The target is a HEAT repeat domain-containing protein from Pseudomonas, possibly just one domain of it, and the binder is a 120-residue nanobody.

Target sequence: MIISAEEFINLINSNIETDNRRAITEEADESVWESVIAKYPDYETFILQNETIPPNTINLLSKSKNWKTRHGIAKKRRSDTEILALLSNDEHPIVRQAIASNQKTPHAILKNLCSDTDDRVSRVANYNIRLRPQQ

Starting nanobody: QVQLQESGGGLVQAGGSLRLSCAASGSLLNAIQVGWYRQAPGKQRELLASIDFFLERKYADSVKDRFTISRDNAKNTVYLQINSLKPEDTAVYYCNSIVETPDGDLIDYWGQGTQVTVSS

The two are predicted to dock like this:
């Protein structure tokens, strides 16, 4: 178990592969992830790579000021429909495009993206809505 | 934009060691992959070692027991430790970084290269 934000940062920065694997595979209390976000924002995207992050951490990251973090959340199949709806209206078109590509995006949200002002988002949404079974 | 500058090459006796450095102008924390290549005269450029975004390290079979890739995130620098050098390791060594653009495209950034020459 990772017990502090500083431990997480040290595991990511380590050149020992087993330390890096711990950063990806070990659990931490939600307060540890919150502390990484608050104190070490440049490491925020490495939180996304941890396989055990709880739903509350995913929710917090979906509201990050860093578009790369929100993009990573938009690609996650574990993101709930509330998060997918939020990010379907994101200011950054690459985040909205990731929502249009996510297999878990509800049909109603995907349909709204078909008329997105960004051509790449709308084309991806129109392609994927045709591929959805049982509409 | 990422600028990469290699250093640490030179002339070394067979069996010797060198530590190559690659200083980056942009943060390497955002790279999809950072790595080291080499190109000997008359040969194609070959990948020697890499660290990807998931922190997984990969090595070419020809070097995996002799070369070690590492990084120092505080210095924004990637290293290649090259041990037990042989004359066939003589080449120009290049640092590479692969970065994802906001549009989802991948861009390769290359350094200028550093010469490693191994004498018998």
């Amino acid at each position: 178990m990772i017990i502090s934000a500083e431990e997480f940062i040290n595991l990511i920065n380590s050149n020992i592969e087993t330390d890096n694997r711990r950063a990806i595979t070990e659990e931490a209390d939600e307060s540890v992830w919150e502390s990484v976000i608050a104190k070490y924002p440049d490491y925020e995207t490495f939180i996304l790579q941890n396989e055990t992050i709880p739903p509350n951490t995913i929710n917090l990251l979906s509201k990050s000021k860093n578009w790369k973090t929100r993009h990573g959340i938009a690609k996650k199949r574990r993101s709930d429909t509330e998060i997918l709806a939020l990010l379907s209206n994101d200011e950054h078109p690459i985040v909205r495009q990731a929502i249009a590509s996510n297999q878990k995006t509800p049909h109603a949200i995907l349909k709204n993206l078909c008329s997105d002002t960004d051509d790449r988002v709308s084309r991806v949404a129109n392609y994927n809505i045709r591929l959805r079974p049982q509409q | 934009q990422v600028q990469l500058q290699e250093s640490g090459g030179g002339l070394v006796q067979a069996g010797g060691s060198l530590r190559l450095s690659c200083a980056a102008s942009g943060s390497l924390l955002n790279a999809i992959q950072v790595g080291w290549y080499r190109q000997a005269p008359g040969k194609q450029r070959e990948l020697l070692a890499s660290i990807d975004f998931f922190l997984e390290r990969k090595y070419a079979d020809s070097v995996k027991d002799r070369f070690t890739i590492s990084r120092d995130n505080a210095k924004n620098t990637v290293y290649l430790q090259i041990n037990s050098l042989k004359p066939e390791d003589t080449a120009v060594y290049y640092c590479n970084s692969i970065v994802e653009t906001p549009d989802g495209d991948l861009i390769d950034y290359w350094g200028q290269g550093t010469q490693v020459t191994v004498s018998s």

The site is mostly helical, mixing nonpolar side chains such as the target's I12, F46 and W67 with polar and charged ones. The nanobody meets it with its three binding loops, CDR1 to CDR3, and part of its framework. Numbering is sequential along each chain and follows no antibody scheme.

All structures, gains, losses and ties here are computed estimates, not measurements. Each variant edits the nanobody and is compared with the parent, the best design so far.

What happens with L29T+P102V? In CDR1, L29 rests against the target's Y43 and F46, while P102 in CDR3 lies on the target's W67.

Prediction: The variant ranks worse, and the complex has no reliable pose. A shorter, more polar threonine may cover the aromatic pair poorly, but either edit could be responsible.

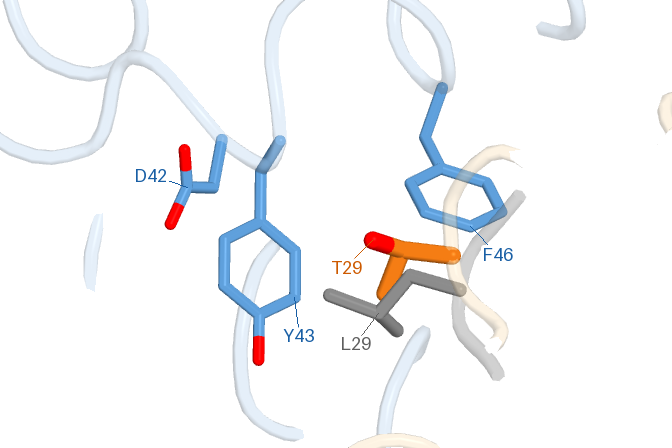
L29T beside the target's D42, Y43 and F46, with the old side chain gray, the new one orange and target residues blue. Each close-up shows one of several predicted models, with close polar atoms joined by dashes; the text follows the consensus of the predictions, so the two can differ.

How does L55F+T101M fare? L55 in CDR2 nestles against the target's I12, N20 and F46, and T101 in CDR3 only grazes W67.

Prediction: It is inferior by the score, with an uncertain placement. Phenylalanine may fit the leucine's space badly, though the methionine could also contribute.

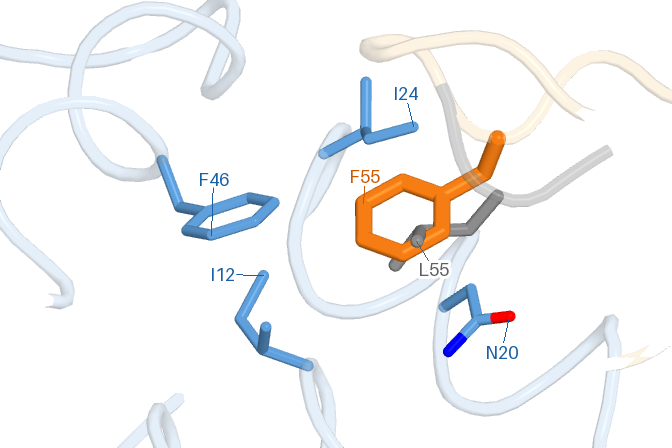
L55F with the target's I12, N20, I24 and F46.

What does F53I do? This CDR2 ring lies against the target's T45 and Q49.

Prediction: The variant ranks far better and becomes the parent. I53 itself only brushes F46 and Q49, and the gains appear in CDR3. E100 packs against the target's I94, P102 forms a backbone-to-backbone hydrogen bond with I94, and D105 makes a salt bridge with the target's R120. The smaller side chain may let the whole nanobody settle more favorably.

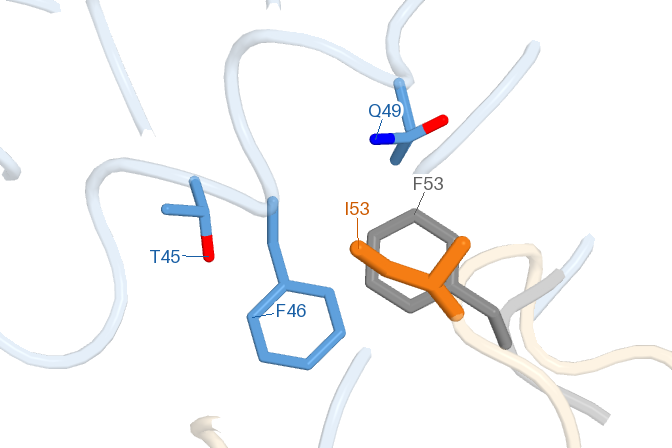
F53I with the target's T45, F46 and Q49.

What follows from T101G, which removes a side chain lightly touching the target's W67 and I94?

Prediction: The score is about the same, so the parent stays. Glycine still grazes W67. The nanobody's N30 loses a backbone hydrogen bond to the target's K68, and E100 and P102 lose their packing on I94 and W67, suggesting that these contacts count for little individually.

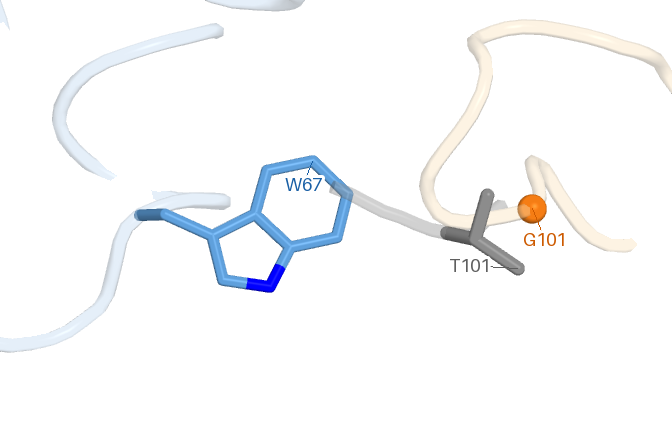
T101G beside the target's W67.

What comes of L29F+L55F? L29 now sits against the target's D42, Y43 and F46, and L55 against I12, N20 and F46.

Prediction: The predicted effect is strongly negative, and no dependable pose emerges. Both leucines touch F46, so two rigid rings may crowd that patch. Their separate effects are unknown.

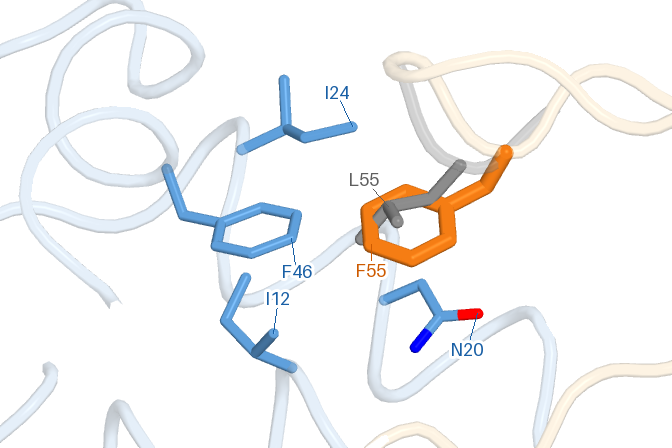
L55F amid the target's I12, N20, I24 and F46.

How does R57S compare? This CDR2 arginine lies along the target's E17 and hydrogen-bonds to N20.

Prediction: The variant ranks far worse and cannot be placed with confidence. Serine is probably too short to reach N20, and it removes a positive charge from beside the acidic E17.

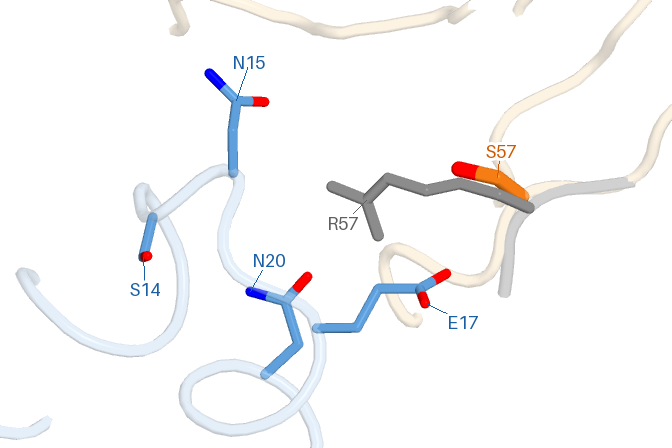
R57S laid onto the parent's pose, with the target's S14, N15, E17 and N20.

What about D103E+G104W? Both CDR3 residues make backbone hydrogen bonds with the target's R120.

Prediction: By the score, this variant is far inferior. E103 keeps its bond and packs against R120, while W104 lies on the target's H71, I94 and Q97 and hydrogen-bonds to Q97. However, position 104 loses its R120 bond, and the nanobody's N30, E100 and P102 lose contacts with K68, I94 and H92, respectively. The bulkier loop may sit less well despite its new contacts, though neither edit is isolated.

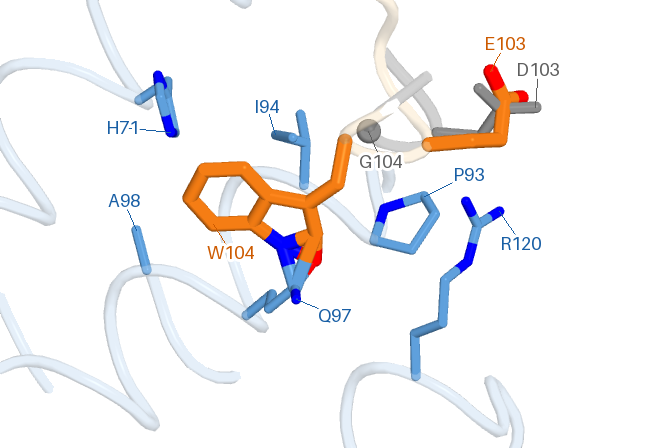
D103E+G104W with the target's H71, P93, I94, Q97, A98 and R120.

What does L55Y do to the design, placing a hydroxyl-bearing ring where leucine meets the target's I12, N20 and F46?

Prediction: The effect is large and negative, leaving the binding pose unresolved. This single edit suggests that the spot suits a compact aliphatic side chain better than a long, flat ring.

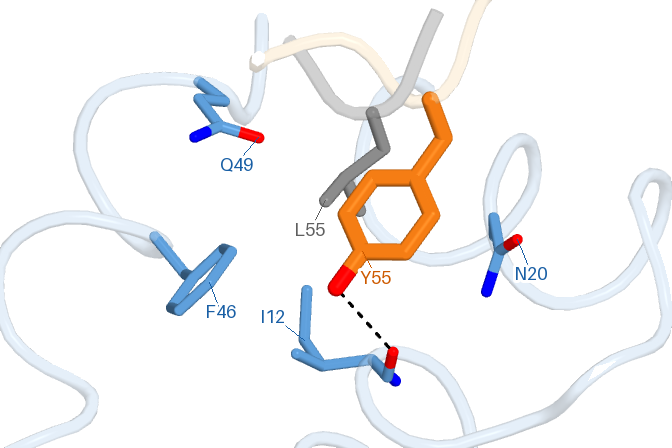
L55Y with the target's I12, N20, F46 and Q49.

Where does N30G rank? This CDR1 asparagine has a backbone hydrogen bond with the target's K68.

Prediction: It ranks about level with the parent, which is kept. G30 has only a glancing contact with K68, so the bond appears dispensable.

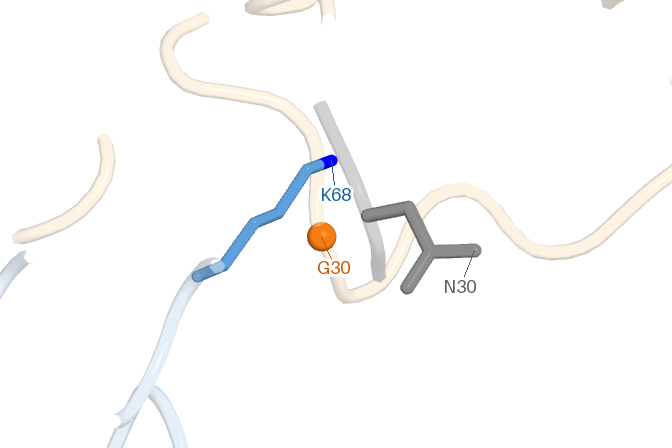
N30G beside the target's K68.

What is the effect of F54G+E56R in CDR2? F54 leans on the target's Q49, and E56 has no consistent contact with the target.

Prediction: The variant is superior by the score and becomes the parent. G54 and L55 both gain backbone hydrogen bonds with the target's R21, and I53 now packs against Q49, while P102 loses its H92 contact and I94 bond. R56 sits near the like-charged R21, which would normally be unfavorable. The new backbone bonds may outweigh that cost, but neither edit can take sole credit.

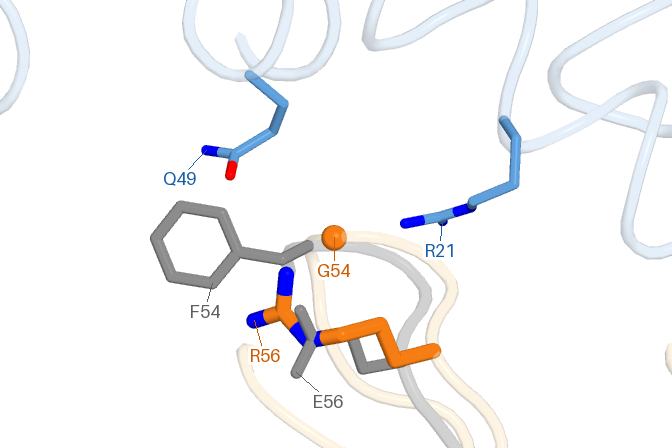
F54G+E56R with the target's R21 and Q49.

How does L29A+L55H turn out? L29 covers the target's Y43 and F46. L55 contacts I12, N20 and F46 and has a backbone bond with R21.

Prediction: It ranks far worse, with no trustworthy pose. Alanine offers less nonpolar surface and histidine brings a polar ring, and either could undermine the packing around F46.

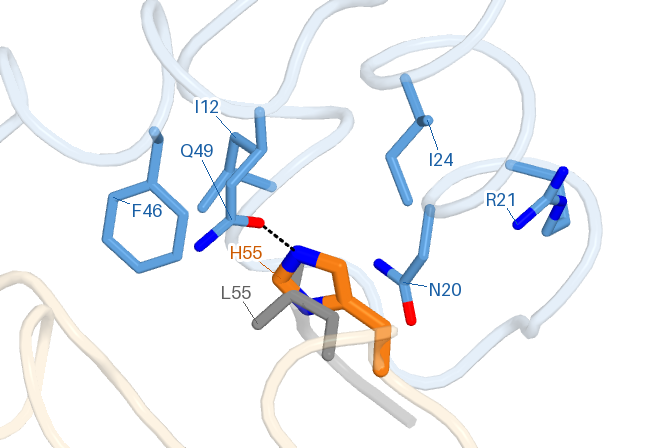
L55H with the target's I12, N20, R21, I24, F46 and Q49.

What happens with G54W, at a glycine whose backbone hydrogen-bonds to the target's R21?

Prediction: The predicted effect is neutral, and the parent stays. W54 preserves the R21 bond and adds packing and a hydrogen bond with Q49, while R56 no longer lies close to R21. These changes bring no clear gain, but a large ring is tolerated here, so shedding bulk is unlikely to explain the earlier result alone.

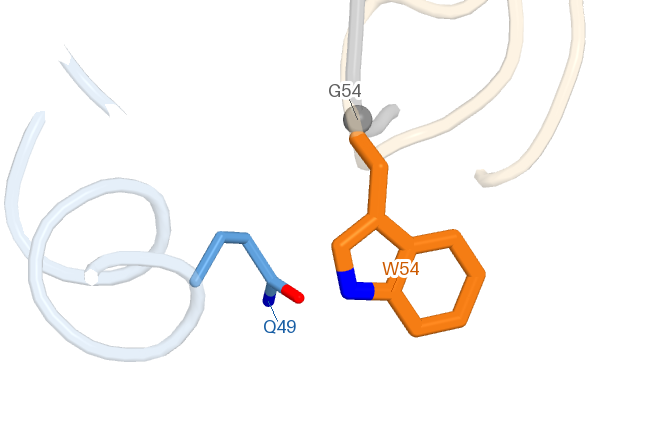
G54W beside the target's Q49.

And L55W, one position along, where leucine touches the target's I12, N20 and F46 and bonds to R21 through its backbone?

Prediction: This variant is far inferior by the score. W55 keeps those packing partners, adds I24 and hydrogen-bonds to Q49. Yet both CDR2 backbone bonds with R21 disappear, as do I53's packing on Q49 and R56's proximity to R21. The ring probably displaces the loop, in keeping with the poor showing of every ring tried at 55.

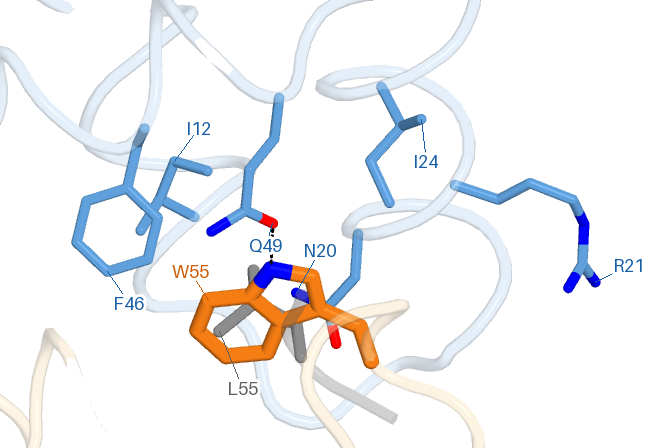
L55W with the target's I12, N20, R21, I24, F46 and Q49.

How does G54Y+P102T compare? G54 has its backbone bond with the target's R21, and P102 rests on W67.

Prediction: The ranking is essentially unchanged, so neither edit is kept. Like tryptophan, Y54 retains the R21 bond while packing against and hydrogen-bonding to Q49. T102 still rests on W67, suggesting that proline is not essential there.

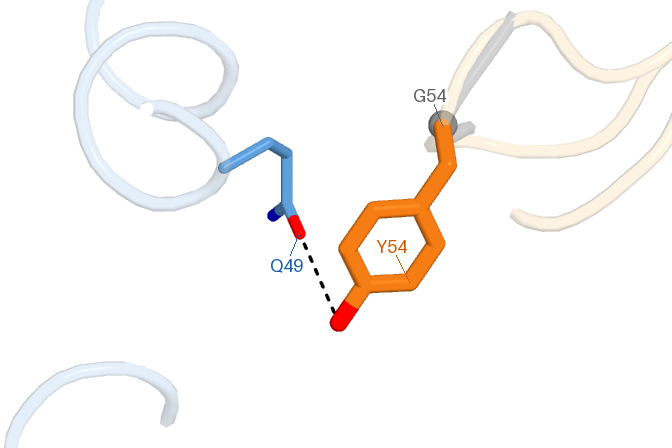
G54Y beside the target's Q49.

What does G54R+P102D do, putting charges at the same two positions, which contact the target's R21 and W67?

Prediction: The predicted effect is positive, and the variant becomes the parent. R54 keeps the R21 bond, packs along Q49, hydrogen-bonds to its backbone and forms a salt bridge with the target's E51. D102 only skims W67, K68 and H92. E100 gains a backbone hydrogen bond with K68, while the framework's N73 loses packing on the target's N13. The salt bridge, which the rings at 54 do not offer, is a plausible cause, but D102 may also contribute.

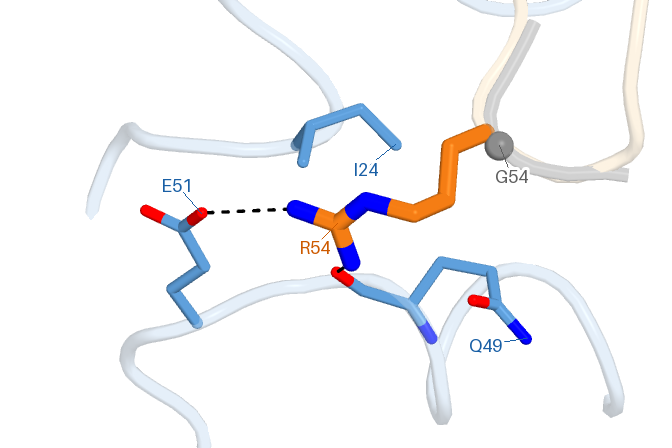
G54R with the target's I24, Q49 and E51.

This is the best design overall. It carries F53I+F54R+E56R+P102D, ranks far better than the start and has a confidently predicted interface.

Final nanobody: QVQLQESGGGLVQAGGSLRLSCAASGSLLNAIQVGWYRQAPGKQRELLASIDIRLRRKYADSVKDRFTISRDNAKNTVYLQINSLKPEDTAVYYCNSIVETDDGDLIDYWGQGTQVTVSS

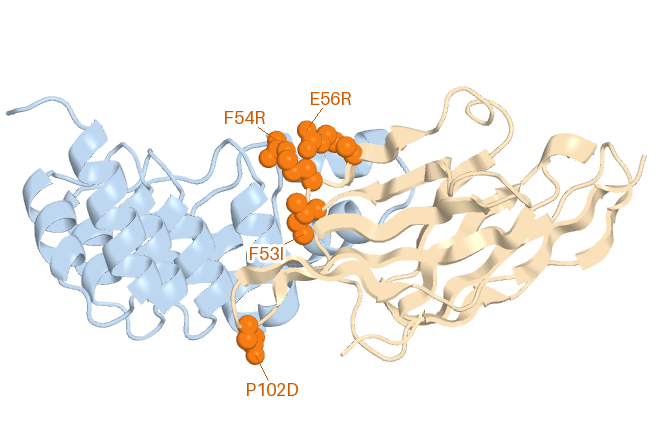
The final complex, with the target pale blue, the nanobody pale orange and side chains that differ from the start as orange spheres.

For this target, the predictions favor aliphatic side chains around its F46: leucine at nanobody position 55, isoleucine in place of phenylalanine at 53, and probably leucine at 29, which is never edited alone. Around this core they favor long, positive side chains, with R57 reaching the target's N20 and, less certainly, R54 reaching E51. The CDR2 backbone bonds with R21 appear worth preserving, and the framework's S70, R71 and N73 add untested contacts with the target's I12, N13 and N15. Positions 30, 101 and 102 look more tolerant.

The predictions argue against rings at 55, shortening R57 to serine, and enlarging 103 and 104 together. Extra contacts from a bulky side chain can coincide with a worse design when neighboring residues lose theirs.